This site on a bacterial glutathione S-transferase poses a problem of mixed chemistry. A loop rich in proline and other nonpolar residues lies beside an aromatic patch, with histidines and acidic glutamates close by. A binder has to cover the greasy surfaces while accommodating the polar groups among them.

Target sequence: MSKIYHIIKAQDWKEAQKVGTYAPESLKNEGFIHFSKADQILGVANSFYKNQNDLLILRVDPDKLKAELKIEPPLEAPMSGVLFPHLYGELNLDAVEGSVNFTMNEDGLFELPADLIG

Starting minibinder, 93 residues: SIPYFDLLAYKKLSPEDVVEFIHSIASEFATELERLLKNGEVKEDKNVEKARRIIKERSRKVNEPKETLLEYYKLARETRDDLAEVFKKIKAQ

Structure prediction before any mutation:
């Protein structure tokens, strides 16, 4: 299965590594962790993460996930035909292949890091 | 194409917002069902009746107060999944 991606604050990733697992607020509030396919990252970032600094993208191997991964439509557009990866549990860190810095260019738009896809 | 960004990832919705989302989910499926029937793409059957019952039931159930935001999201997700499943059966006729 293709790699899936998660935008995270560097501080939150550091805390997850100390704790040994990653359990963001969405897990408590919505029941799952939001992920993106490679081609969904920039749309998400430029619409919702602008003016945020110290971001990373985690590259995750879905075959190593312990919790259930569902590829399902967003709740706001159930008939769109667009599907997102949702992880219904904590992210086990041994499924994370790497992290890369994620920054805006001079025009204030995010660009995919050259080393994102391994 | 229209970018769909998985908006719930970025916006803490109030319970009222999620209730409106549940109505929007139900309305979207209801509109598509009536389109399929009107265009002759599907016929009345037990699965069409089931879809109508789910739409009606979930539109009422959403008005029952819940204790947590998670419960509202679970209802939204269940409504989407139950309708999507019955629509597969409707389209397979």
């Amino acid at each position: 299965m293709s790699k899936i991606y998660h935008i995270i604050k560097a501080q939150d990733w550091k805390e997850a590594q100390k704790v040994g697992t990653y359990a963001p607020e969405s897990l408590k509030n919505e029941g799952f962790i939001h992920f993106s396919k490679a081609d969904q990252i920039l749309g998400v970032a430029n619409s919702f993460y602008k003016n945020q600094n110290d971001l990373l993208i985690l590259r995750v191997d879905p075959d190593k996930l312990k919790a259930e991964l569902k590829i399902e439509p967003p709740l706001e557009a159930p008939m769109s035909g667009v599907l997102f990866p949702h992880l219904y549990g904590e992210l086990n860190l041994d499924a994370v292949e790497g992290s890369v810095n994620f920054t805006m260019n001079e025009d204030g738009l995010f660009e995919l890091p050259a080393d994102l896809i391994g | 194409s229209i970018p769909y960004f998985d908006l719930l990832a970025y916006k803490k919705l109030s319970p009222e917002d999620v209730v409106e989302f549940i109505h929007s989910i139900a309305s979207e499926f209801a509109t598509e069902l009536e389109r399929l029937l009107k265009n002759g793409e599907v016929k009345e059957d037990k699965n069409v009746e089931k879809a109508r019952r789910i739409i009606k039931e979930r539109s009422r159930k959403v008005n029952e107060p819940k204790e947590t935001l998670l419960e509202y999201y679970k209802l939204a997700r269940e409504t989407r999944d139950d309708l999507a499943e019955v629509f597969k059966k409707i389209k397979a006729q």

All structures and binding outcomes here are computed rather than measured. Every mutation is in the binder, and each mutant is compared with the template, the best design up to that point.

Problem: Say plainly whether Tyr4→Ser with Glu32→Lys helps or harms predicted binding.

Solution: Neither, really. Tyr4 rests on target Ala77, Ser80 and Val82, whereas serine only grazes target Gln40, Gly43, Val44 and Phe84. Position 32 stays against target Met79 despite the charge reversal, and binder Phe87 joins it there. The template is retained.

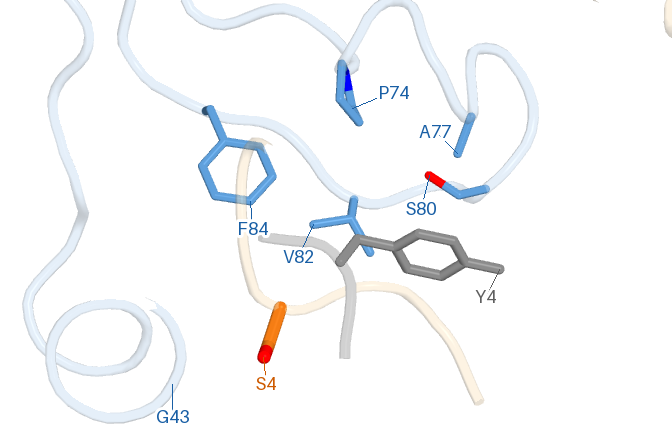
Tyr4→Ser, with the old side chain in gray, the new in orange, and target residues including Ala77, Ser80 and Val82 in blue. Dashes in these pictures mark polar contacts in a single prediction; the text goes by what most predictions agree on, which may be fewer bonds.

Problem: Does the mutant with Leu7→Met and Tyr10→Gly lose predicted affinity?

Solution: No, it is roughly preserved. Leu7 lies against target Phe48 and makes a backbone hydrogen bond to target Glu76, while methionine merely brushes target His34. Glycine gives up the tyrosine's contacts with target Val44, Phe48 and Tyr49. The contacts do not explain why these losses cost so little. Neither mutation is kept.

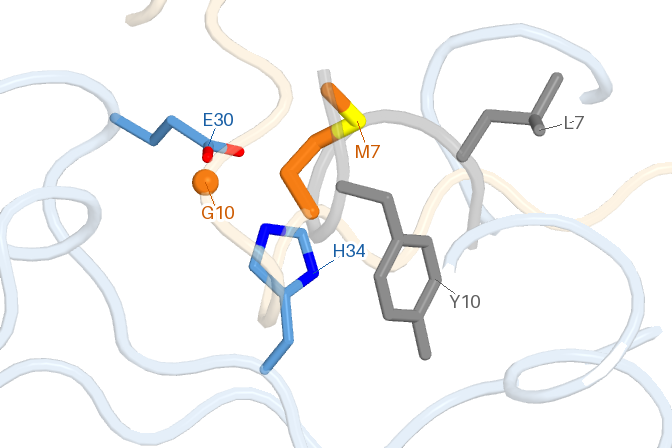
Leu7→Met and Tyr10→Gly near target Glu30 and His34, with the old binder laid onto the new pose.

Problem: Characterise the modelled outcome of Glu28→Trp with Leu70→Phe.

Solution: Greatly impaired binding is predicted. In the template, Glu28 meets target Pro78 and Met79, and Leu70 sits against target Asn29 and Glu30, bonding backbone to backbone with the asparagine. The mutant cannot be placed reliably and is discarded. Either larger ring might crowd the interface, but their effects cannot be separated.

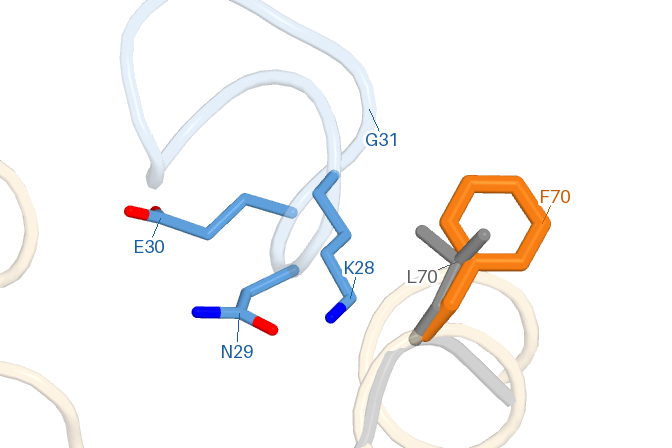
Leu70→Phe beside target Lys28, Asn29, Glu30 and Gly31.

Problem: Is Tyr10→Leu expected to help or harm binding?

Solution: Neither, really. At this loop position, leucine still reaches target Phe48 and Tyr49 but loses Val44, and binder Tyr4 slips off target Ala77. The aromatic ring appears dispensable. The template stays.

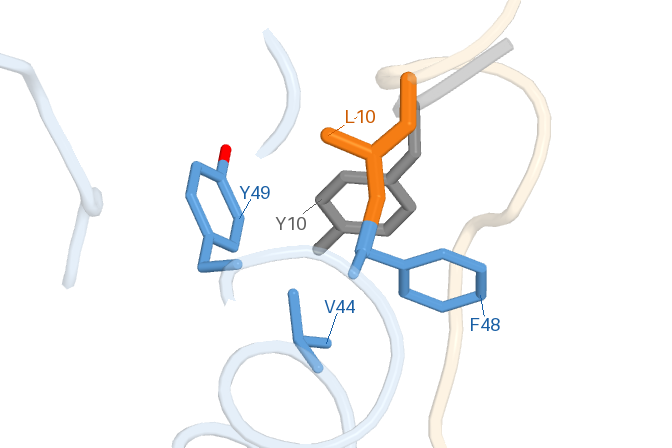
Tyr10→Leu with target Val44, Phe48 and Tyr49.

Problem: Does the Asp6→Ala mutant lose computed affinity?

Solution: Yes, affinity is predicted to fall. From the binder's opening loop, Asp6 hydrogen-bonds to target His34 and His86 and touches target Phe84. Alanine cannot form those bonds and only skims target Phe48. Its neighbours loosen too: binder Phe5 leaves target Ser47, Leu7 loses its bond to target Glu76, and Leu8 leaves target Leu75. The aspartate probably anchors the loop, and it is retained.

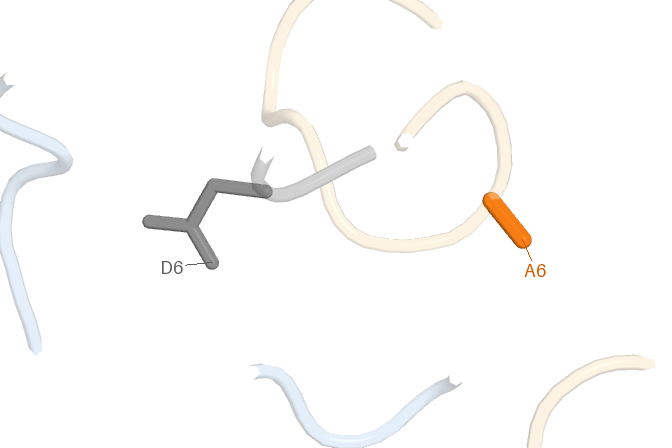
Asp6→Ala, with the old binder laid onto the new pose and no target residue near enough to draw.

Problem: Characterise the predicted effect of Leu7→Met with Glu32→Met.

Solution: Impaired binding in the model. Met7 preserves the contacts with target Phe48 and Glu76, Met32 preserves the one with target Met79, and binder Asp6 even gains target Pro74. These contacts leave the decline unexplained, and neither mutation can be singled out. Both are dropped.

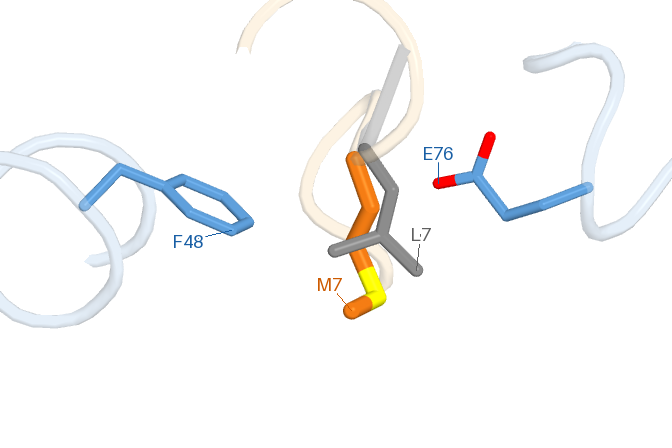
Leu7→Met beside target Phe48 and Glu76.

Problem: Say plainly whether Tyr4→Phe with Phe29→Tyr helps or harms modelled binding.

Solution: Neither. The ring at position 4 still covers target Ala77, Ser80 and Val82, and the one at 29, in the first helix, still covers target Pro78 and Met79. Removing one hydroxyl and adding another seems to matter little. The template is unchanged.

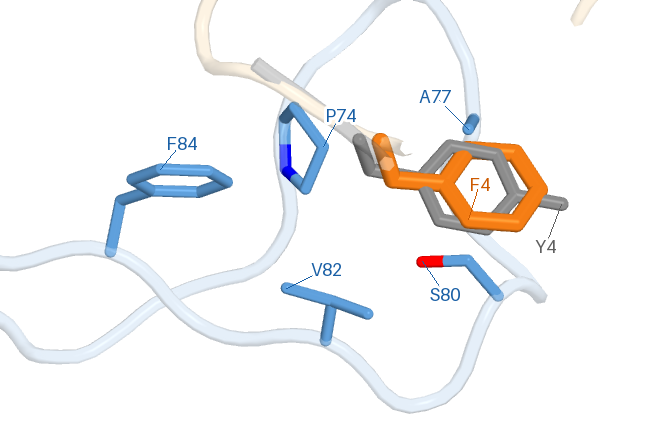
Tyr4→Phe among target Pro74, Ala77, Ser80, Val82 and Phe84.

Problem: Is the Ala76→Leu mutant predicted to lose affinity?

Solution: Yes, a great deal. Ala76, in the third helix, sets its methyl group against target Leu75. With leucine, no dependable bound arrangement emerges, suggesting that the gap is too narrow for a larger side chain. Alanine stays.

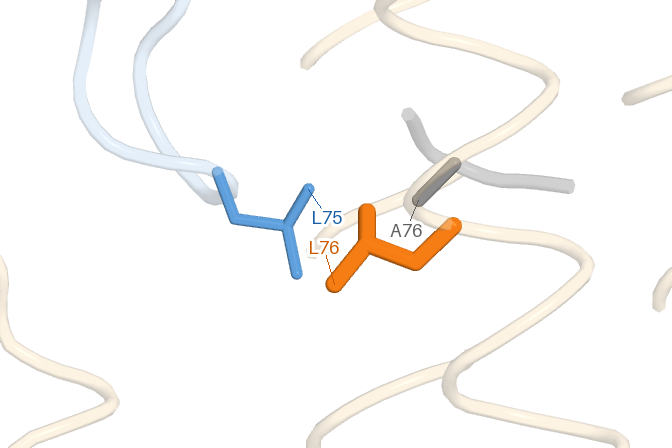
Ala76→Leu with target Leu75.

Problem: Characterise the computed outcome of Ala9→Gln.

Solution: Essentially unchanged predicted binding. Both side chains lean on target His34, so this loop position apparently has room for a longer neutral residue without benefiting from it. The mutation is not carried forward.

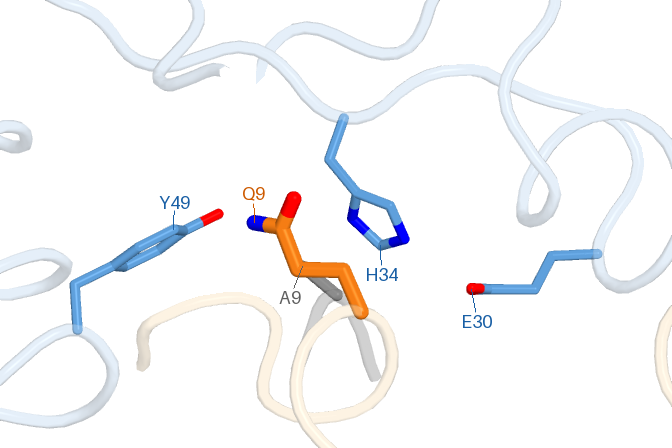
Ala9→Gln near target Glu30, His34 and Tyr49.

Problem: Does Asp6→Asn with Arg80→Lys help or harm predicted binding?

Solution: It harms it severely. In the template, Asp6 bonds to the two target histidines. Arg80, in the third helix, forms a salt bridge with target Glu72, hydrogen-bonds to the backbone of target Pro73, and lies along target Leu75 and Pro78. The mutant has no trustworthy pose and is rejected. The lost charge at 6, the lost guanidinium at 80, or both could be responsible.

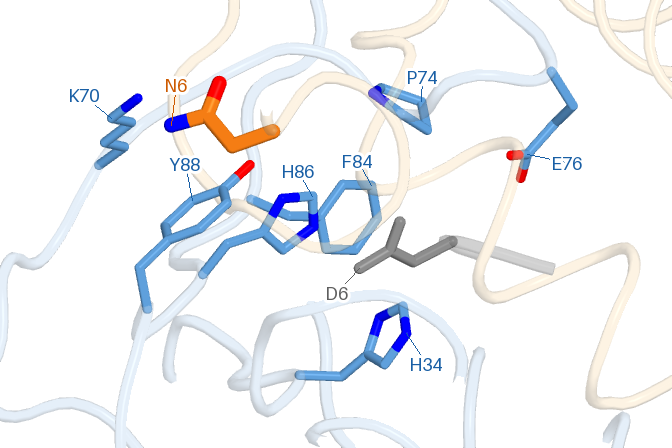
Asp6→Asn laid onto the template's pose, with target residues including His34, Glu76, Phe84 and His86.

Problem: Does the Ile25→Glu mutant lose modelled affinity?

Solution: Yes, the predicted loss is large. Ile25, in the first helix, presses on target Pro78, and with glutamate the binder finds no convincing placement. A proline ring offers a carboxylate no partner, so burying the charge there is probably costly. Isoleucine remains.

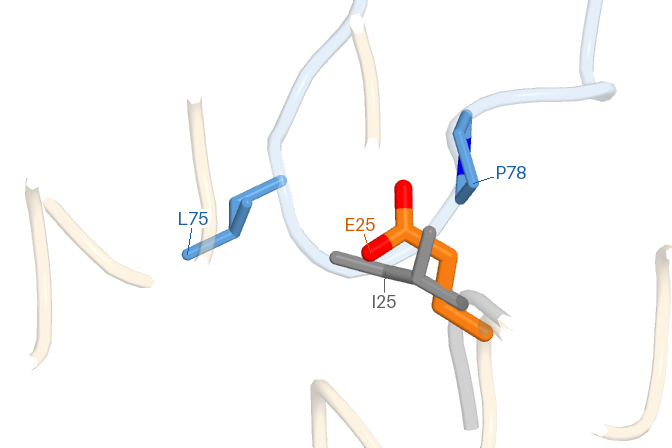
Ile25→Glu near target Leu75 and Pro78.

Problem: Characterise the expected outcome of Arg80→Gly.

Solution: Severely impaired predicted binding. Glycine removes the side chain that spans target Glu72, Pro73, Leu75 and Pro78, and the complex can no longer be modelled with confidence. It may also weaken the helix. The mutant is set aside.

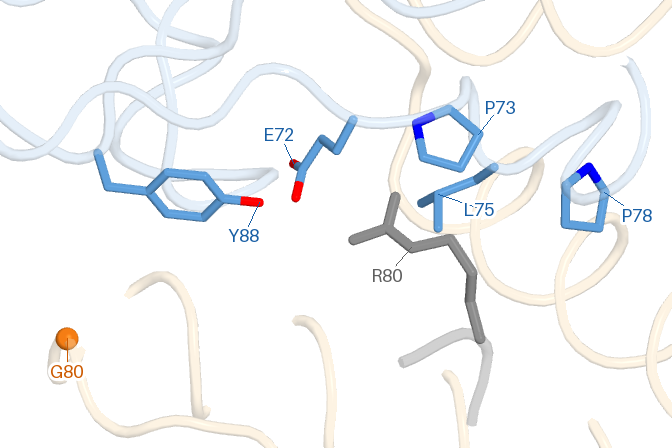
Arg80→Gly laid onto the template's pose, with target Glu72, Pro73, Leu75, Pro78 and Tyr88.

Problem: Say plainly whether Leu8→Ser helps or harms computed binding.

Solution: It helps. This loop residue trades a nonpolar contact with target Leu75 for a hydrogen bond to target Glu30. A small hydroxyl plausibly suits the neighbouring carboxylate better than a hydrocarbon does. The mutant becomes the template.

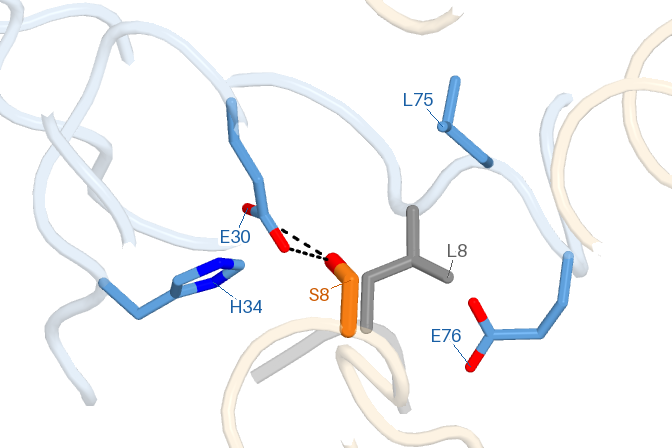
Leu8→Ser with target Glu30, His34, Leu75 and Glu76.

Problem: Does the Arg80→Ile mutant lose predicted affinity?

Solution: No, it is predicted to gain affinity. Isoleucine gives up arginine's salt bridge to target Glu72 and its bond to the target Pro73 backbone, settling against target Leu75 and Pro78. Binder Arg77 leaves target Glu30 and Phe32 to take over the salt bridge, while binder Glu28 gains a hydrogen bond to the backbone of target Met79. Taken with the glycine result, this suggests that position 80 needs nonpolar bulk more than charge. Ile80 joins Ser8 in the template.

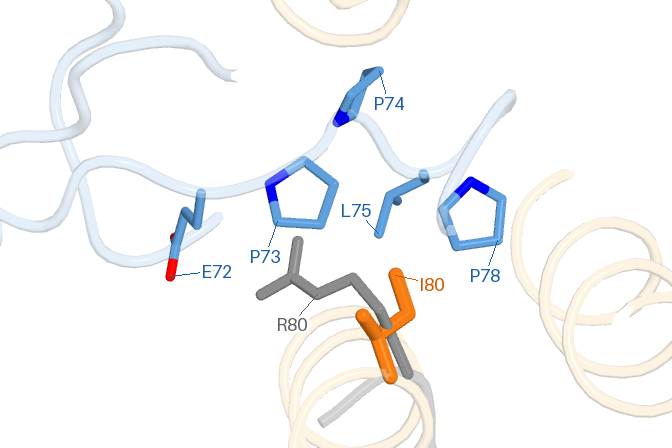
Arg80→Ile beside target Glu72, Pro73, Pro74, Leu75 and Pro78.

Problem: Characterise the modelled effect of Asp6→Leu with Lys12→Leu.

Solution: Greatly impaired binding is expected. Leucine can reproduce neither Asp6's hydrogen bonds to target His34 and His86 nor the salt bridge from Lys12, also in the loop, to target Glu25. No reliable pose results. This fits an anchoring role for Asp6, although the second mutation may contribute. Neither is kept.

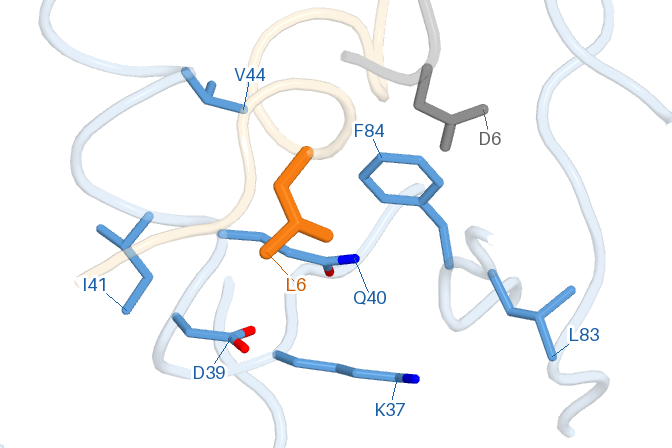
Asp6→Leu laid onto the template's pose, with target residues including Lys37, Gln40, Val44 and Phe84.

Problem: Is Ala9→Asp predicted to help or harm binding?

Solution: It harms it greatly. Alanine touches target His34, whereas the aspartate mutant has no well-defined placement. Since neutral glutamine is tolerated in an earlier template, charge is a likelier cause than size, perhaps through repulsion from target Glu30. Alanine is retained.

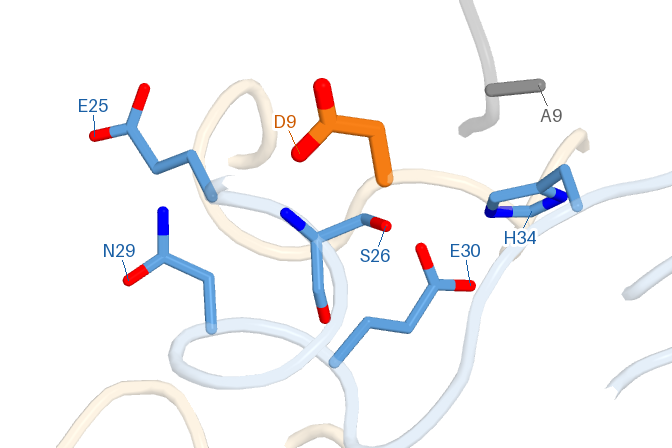
Ala9→Asp laid onto the template's pose, near target Glu25, Ser26, Asn29, Glu30 and His34.

Problem: Does the mutant with Val62→Ala and Tyr73→His lose computed affinity?

Solution: No, predicted affinity rises. Position 62, in the second helix, has no lasting target contact before or after. In the third helix, Tyr73 touches target Asn29, Glu30 and Leu75, while histidine keeps only Glu30. Binder Glu28 also loses its hydrogen bond to target Met79. A smaller polar ring may suit the acidic neighbour, but the contacts do not readily explain the gain, and neither mutation can claim it alone. Both enter the template.

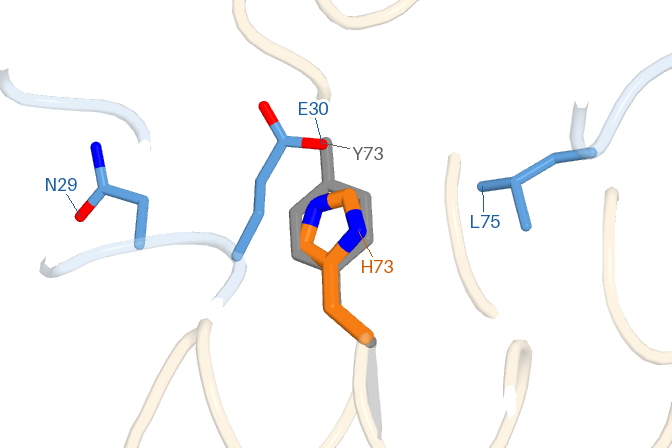
Tyr73→His with target Asn29, Glu30 and Leu75.

The best design overall carries Leu8→Ser, Val62→Ala, Tyr73→His and Arg80→Ile, and its predicted binding is far better than that of the start.

Final sequence: SIPYFDLSAYKKLSPEDVVEFIHSIASEFATELERLLKNGEVKEDKNVEKARRIIKERSRKANEPKETLLEYHKLARETIDDLAEVFKKIKAQ

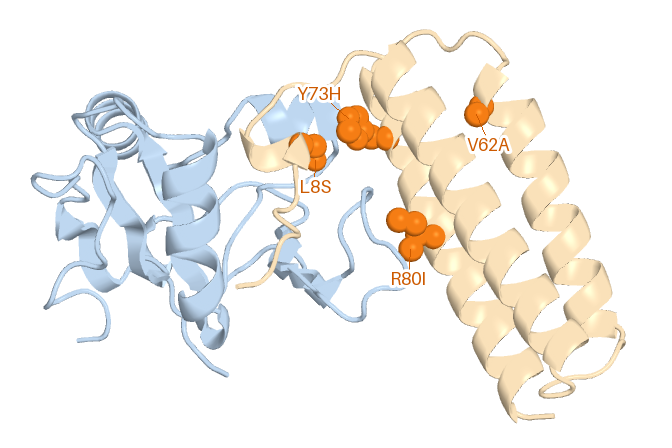
The final complex, with the target in pale blue, the binder in pale orange, and side chains that differ from the start as orange spheres.

The predictions favor a binder that matches each part of this mixed surface. In its opening loop, they favor aspartate at 6 to bond with target His34 and His86, a small hydrogen-bond donor at 8 for target Glu30, and an uncharged residue at 9. Against target Leu75 and Pro78, they favor nonpolar side chains of fitting size: isoleucine at 25 and 80, and a small alanine at 76. Binder Arg77 supplies a countercharge for target Glu72, and histidine at 73 is supported in combination with alanine at 62. Binder positions 4 and 10 appear more forgiving.

The changes to avoid, according to the predictions, are removing the aspartate at 6, placing an acid at 9 or 25, adding bulk at 76, and stripping the side chain from 80. Larger aromatics at 28 and 70 and methionines at 7 and 32 are also disfavored, though each is tested as a pair.